# Shaping a minibinder against ribosomal protein uS17

The target was uS17, a protein of the small ribosomal subunit, from Chloroflexota, or possibly one domain of it.

Target sequence: MAKEMRKTRIGEVISHNNDTTATVAMVWKQQHRVYKKQVRRVTKFYVHDVENQCRVGDTVKIEETRPISKTKHWRLMEIVTRKQVADIQPNEID

The site lay mostly on strands, including target residues T8 to E12 and A25 to Q31. The binder was a helical minibinder of 86 residues, initially without a reliable docking position.

Starting sequence: DEEELKIKFFKLIEKHKDFFIKIYKEIVEEYGDNEEDIKKDFMMNAEVLLFLMKLLKEEIGMSDQEGYKFIIENQEDFYYFIKEQA

Predicted starting complex, target first:
């Protein structure tokens, strides 16, 4: 059976500045055929995160949706890996 | 070591190559002769990435974070390896 029209991707959340919208980036490496050097490329996805579940640094699975706008046609499917927040922890006392 | 890990990685890929080749061919059917889009879609494909992460975790013992990073660093070599097999 042919795939439905949904594509899925894995990427890292790089910002979540707006309510319900996460920017997810996928870094990938490509060798230039002429120069024989690896070039780092970034593809960004604007992801609908209805419940604001993901945070910067998370690795997430996103899926393609019907176009809501020209730039936002991805939605959050799941959080694959939470990034550990290694900030200075305050004591537990309020 | 990095060379040893890369050898193990590609042996695992070859063992499961039918899975990757099937997905590669589906993407080629969708994009035709647009090599750049084919490569991009294949290397970003969640099913490919998650299966590779699973293999690295189960067979090599990498964490999810380690596996993801390792795949990204070897992503183009992996793409061309599958393309040659297809």
């Amino acid at each position: 059976m042919a795939k439905e029209m949904r594509k899925t991707r894995i990427g890292e959340v790089i910002s979540h500045n707006n309510d319900t919208t996460a920017t997810v980036a996928m870094v990938w490496k490509q060798q230039h055929r002429v120069y024989k050097k690896q070039v780092r490329r970034v593809t960004k996805f604007y992801v609908h995160d209805v419940e604001n579940q993901c945070r910067v640094g998370d690795t997430v699975k996103i899926e393609e949706t019907r176009p809501i706008s020209k730039t936002k046609h991805w939605r959050l499917m799941e959080i694959v890996t939470r990034k550990q927040v290694a900030d200075i922890q305050p004591n537990e006392i309020d | 070591d990095e060379e040893e890990l890369k050898i193990k990685f590609f042996k695992l890929i070859e063992k499961h190559k039918d899975f990757f080749i099937k997905i590669y061919k589906e993407i080629v059917e969708e994009y035709g002769d647009n090599e750049e889009d084919i490569k991009k879609d294949f290397m970003m494909n969640a099913e490919v990435l998650l299966f590779l992460m699973k293999l690295l975790k189960e067979e090599i013992g990498m964490s999810d974070q380690e596996g993801y990073k390792f795949i990204i660093e070897n992503q183009e070599d992996f793409y061309y390896f599958i393309k040659e097999q297809a």

Every structure and outcome here was predicted by a model, and none was measured. Below, residues belong to the binder unless assigned to the target.

## E to K at position 29, K to Q at 39, Q to R at 65

Under these swaps, interaction was predicted to be favoured, and they were kept. The binder now docked, with Q39 in helix 2 against target W28 and R65 in helix 4 hydrogen-bonded to the backbone of target G57. K29 found no lasting partner, and no swap could be credited alone.

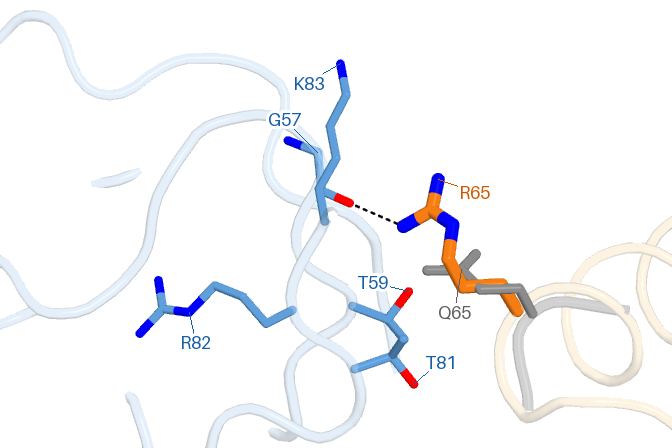
Q to R at position 65 near target G57 and T81, with the old side chain gray, the new orange and the target blue. The close-ups each come from a single predicted structure, whose polar contacts are dashed; the text counts only contacts that most of the models share.

## L to F at position 49, I to M at 72

This pair left an equally good predicted binder and was not kept. In helix 3, the larger F49 reached target M26 as well as I10, while M72 retained isoleucine's contacts with target M26 and V27. Lost contacts at R65 and Y68 may have offset the gain.

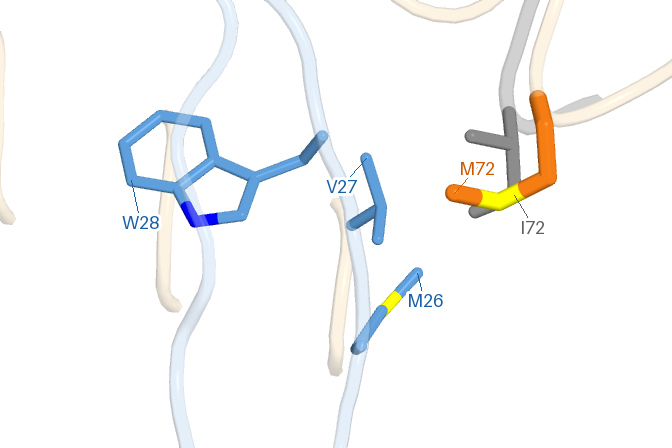
I to M at position 72 beside target M26, V27 and W28.

## K to R at position 40, M to G at 44, N to D at 45

With these swaps in place, predicted binding was stronger than for the best design so far, so they were carried forward. In helix 2, K40 had touched only target W28, whereas R40, with its broad, flat tip, also reached M26 and T43. G44 gave up methionine's packing but kept its backbone hydrogen bond to target I10, perhaps making room for R40. D45, in a loop, stayed marginal.

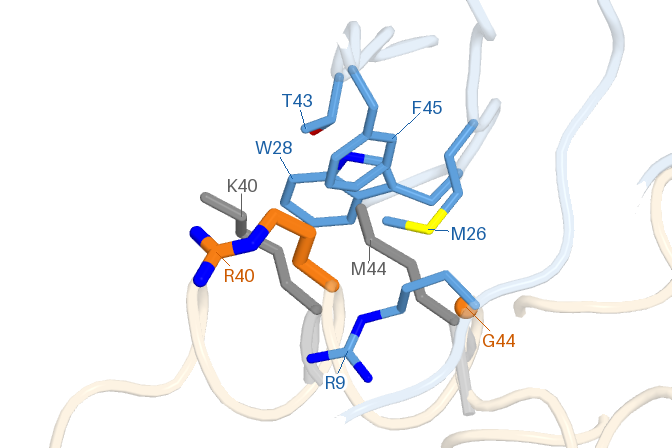
M to G at position 44 and K to R at 40, with target M26, W28, T43 and F45.

## Y to R at position 31, Q to F at 39

With both present, the modelled grip held steady, and neither was adopted. F39 spread over target W28, K29 and Q30 but lost glutamine's backbone hydrogen bond. In helix 1, R31 replaced a hydrogen bond to target K7 with positive charge near target K7 and R9. Packing and repulsion may have cancelled out.

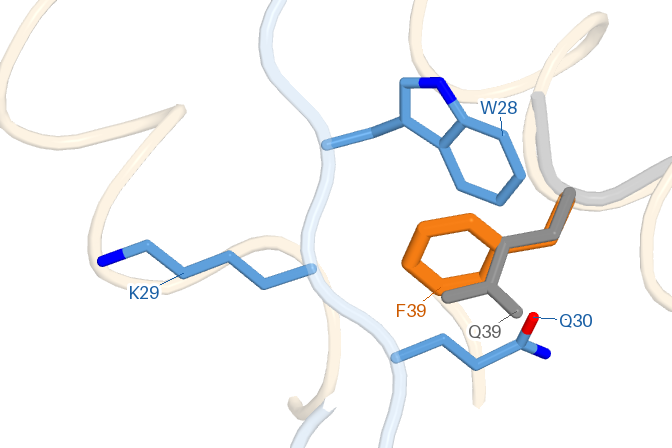
Q to F at position 39 beside target W28, K29 and Q30.

## D to E at position 45, D to L at 64, Q to E at 75

Interaction was predicted to be disfavoured, and the mutant was dropped. The longer E45 formed a salt bridge with target R9, and L64 still packed against target T81. E75 kept glutamine's bond to the target backbone at K29 but lost the one at V27, a possible cost since glutamate's side chain cannot normally donate hydrogen bonds.

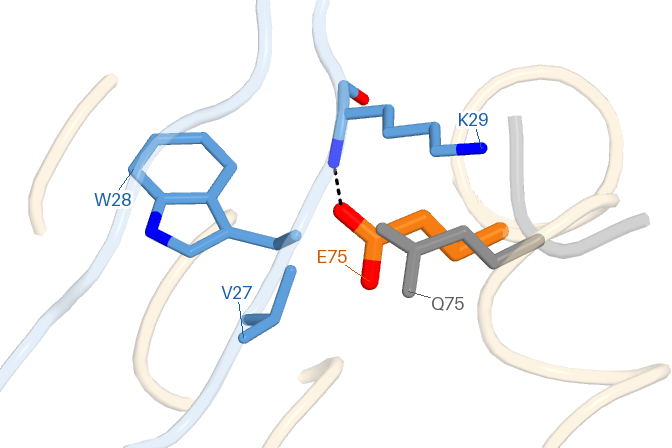
Q to E at position 75 beside target V27, W28 and K29.

## E to Y at position 30, E to D at 36, A to Q at 46

These swaps left a much weaker predicted binder, with no reliable docking, and were discarded. E30 had formed a salt bridge with target K7, and E36 had touched target W28. A46, in helix 3, had nestled among target T8, R9, I10 and K61, bonding backbone to backbone with T8. Glutamine was plausibly too large there.

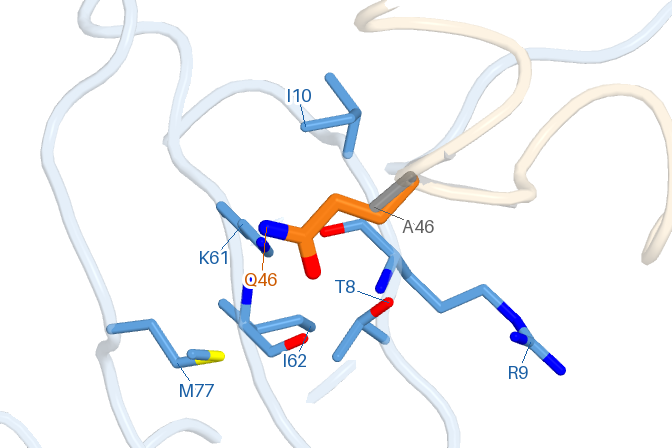
A to Q at position 46, overlaid on the earlier pose, among target T8, R9, I10 and K61.

## Q to K at position 39, R to K at 40

With both lysines restored, predicted binding was far weaker than for the best design so far, which stood. K39 lost its packing on target W28 and its bond to the backbone of target K29, while K40 retained arginine's partners. That pointed toward position 39, although E36 and D41 also lost contacts.

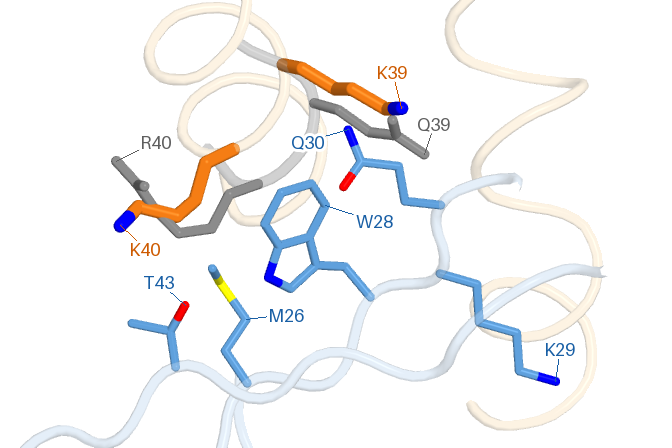
Q to K at position 39 and R to K at 40, with target M26, W28 and K29.

## Y to T at position 31, E to K at 36, A to Q at 46

The predicted hold loosened sharply, and this mutant, which had no dependable pose, was set aside. Y31 had bonded to target K7, and E36 had leaned on target W28. Glutamine again replaced the snugly fitting A46, strengthening the suspicion of crowding without proving it.

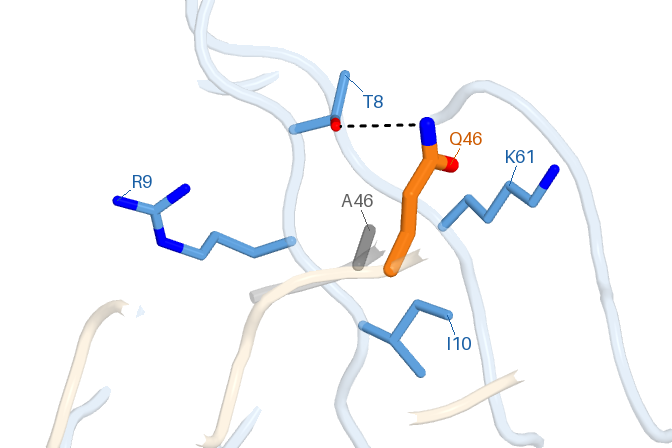
A to Q at position 46 among target T8, R9, I10 and K61.

## R to K at position 40, Y to A at 68

Under this pair, predicted interaction was strongly disfavoured, so neither was kept. The binder no longer docked reliably. Because an earlier mutant with K40 had docked, the likelier cause was removing the Y68 ring, which had covered target I10 and T59 from helix 4.

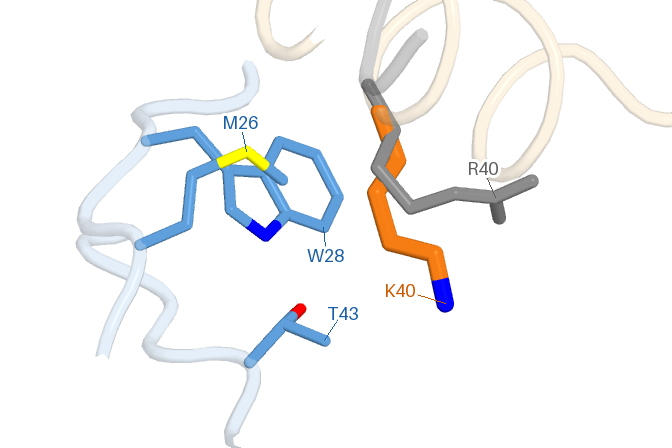
R to K at position 40 beside target M26, W28 and T43.

## M to N at position 43, Q to S at 75

These swaps left a stronger predicted binder and were retained. M43 had lacked a steady partner, but N43 packed against target W28. The small S75 withdrew from that ring while still bonding to the backbone of target K29. The interface apparently resettled, as E73 gained a salt bridge with target K29, and Q39 and E76 reached target Q30.

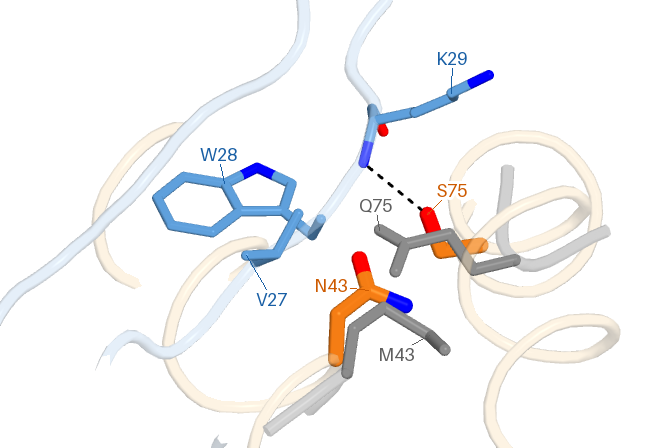
M to N at position 43 and Q to S at 75, with target V27, W28 and K29.

## D to N at position 41, A to V at 46, Y to F at 80

Predicted binding was far weaker than for the best design so far, with no settled pose, and the swaps were dropped. N41 lacked the charge that had paired D41 with target R9, and branched valine may have crowded the space around A46. Y80 had made no steady contact.

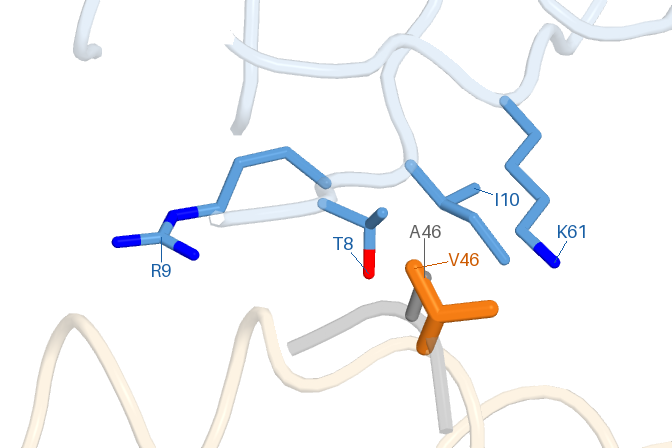
A to V at position 46 among target T8, R9, I10 and K61.

## I to Y at position 27, E to A at 76

With this pair present, the predicted hold tightened, and both were carried forward. In helix 1, Y27 hydrogen-bonded to target R9, where isoleucine had had no lasting partner. A76 surrendered glutamate's bonds to target Q31 and Q38 and rested against K29 and Q30. A compact side chain may have fitted better there.

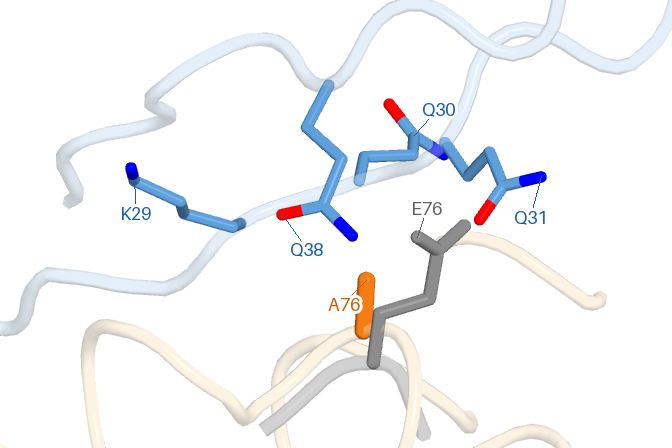
E to A at position 76 beside target K29, Q30, Q31 and Q38.

## E to R at position 36, S to L at 75

Predicted interaction was essentially unaffected, and the mutant was not adopted. R36 turned a salt bridge with target R41 into a like-charge encounter but touched target W28. L75 exchanged serine's hydrogen bond for packing on target V27 and K29. New bonds from N43 and I72 to target K29 may have compensated.

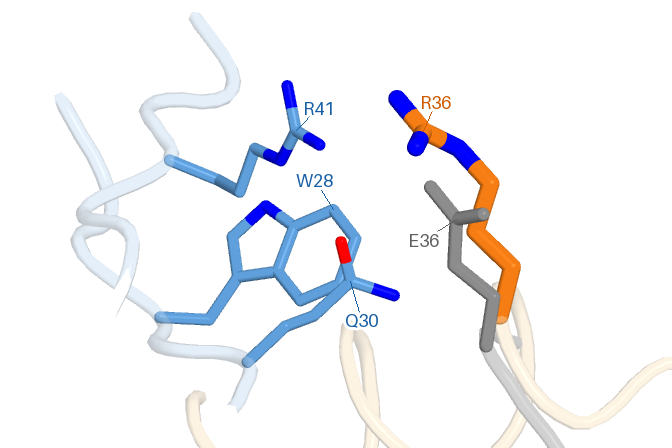
E to R at position 36 beside target W28, Q30 and R41.

## Y to K at position 68, I to A at 72, D to V at 77

This trio left a much weaker predicted binder and was discarded. K68 bonded to target E12 and T59 but no longer covered I10. A72 only grazed target V27, V77 lost aspartate's bond to target Q38, and G44 lost its backbone bond. The new polar contacts apparently could not make up for these losses.

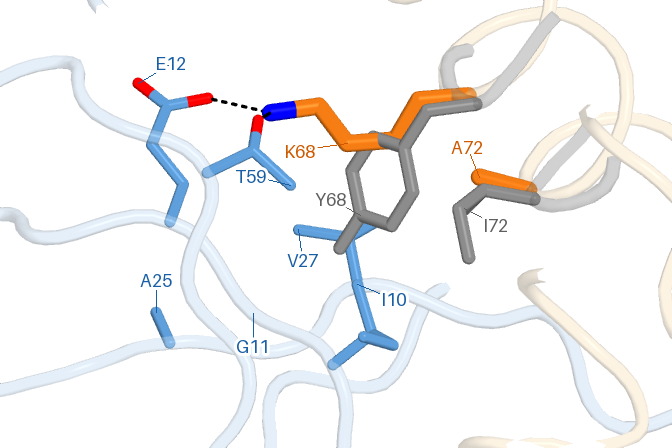
Y to K at position 68 and I to A at 72, with target I10, E12, V27 and T59.

## Y to K at position 27, Y to P at 80

With these in place, predicted binding roughly matched the best design so far, which stayed. K27 replaced a hydrogen bond with like charge beside target R9, and position 80 lost only a glancing contact. The contacts did not explain this tolerance, but it suggested that the Y27 bond was dispensable.

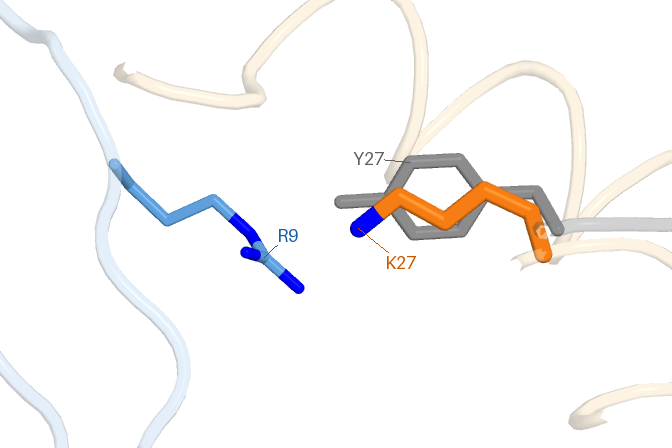
Y to K at position 27 beside target R9.

## R to Q at position 65, S to Q at 75

With both glutamines back, the predicted hold loosened greatly, and they were rejected. R65 had by now formed a salt bridge with target D87, whereas neutral Q65 merely touched target T81. Q75 kept its bond to target K29 and returned to target W28, possibly crowding N43. Either swap could have contributed.

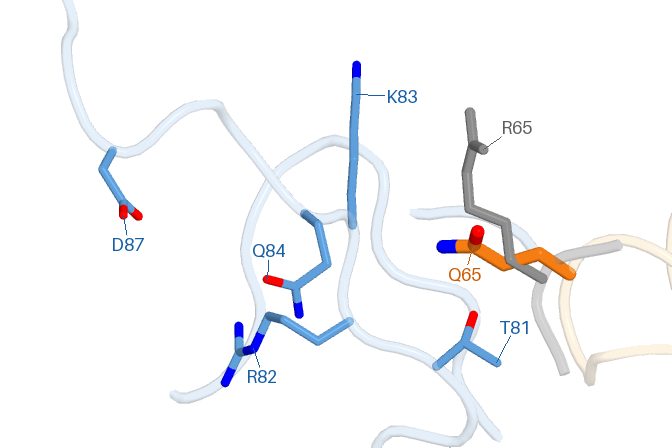
R to Q at position 65 near target T81 and D87.

## E to D at position 30, I to R at 72

Under these swaps, predicted interaction was disfavoured, and neither was kept. The shorter D30 lost the salt bridge with target K7. R72 still touched target V27 and paired with E12, but R40 slipped off target M26. The added salt bridge seemingly did not repay these losses.

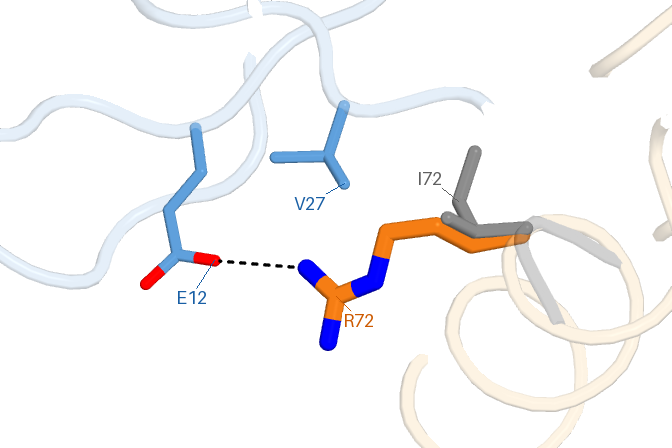
I to R at position 72 beside target E12 and V27.

## What this target wants from a binder

The best design overall was the mutant that introduced Y27 and A76. It docked confidently and was predicted to bind far better than the start.

Final sequence: DEEELKIKFFKLIEKHKDFFIKIYKEYVKEYGDNEEDIQRDFNGDAEVLLFLMKLLKEEIGMSDREGYKFIIENSADFYYFIKEQA

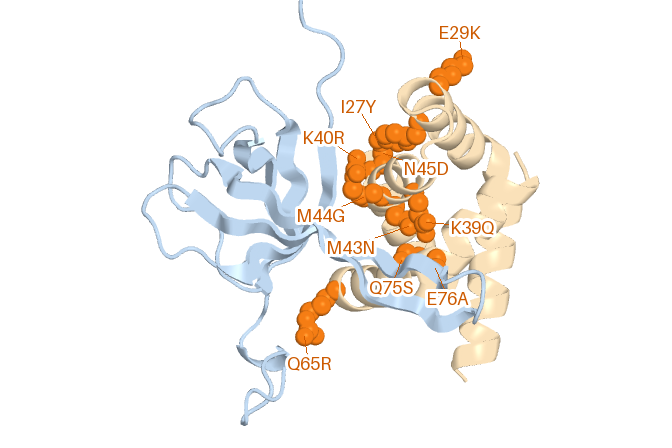
The final complex, with the target pale blue, the binder pale orange and changed side chains as orange spheres.

Since swaps always came in groups, individual roles remained inferences. The predictions favoured small residues, G44 and A46, where the binder's backbone bonded to target I10 and T8. Nearby, L49, L50 and Y68 covered target I10, and I72 covered V27, all with substantial hydrophobic side chains. Q39, R40 and N43 surrounded target W28, while the compact S75 and A76 lay along K29.

The favoured design also matched charges: E30, E36, D41 and E73 met target K7, R41, R9 and K29, respectively, and R65 met target D87. Positions 27, 36 and 80 appeared more forgiving. The predictions argued against enlarging position 46, removing the ring at 68, restoring lysine at 39, or sacrificing established packing for a new salt bridge.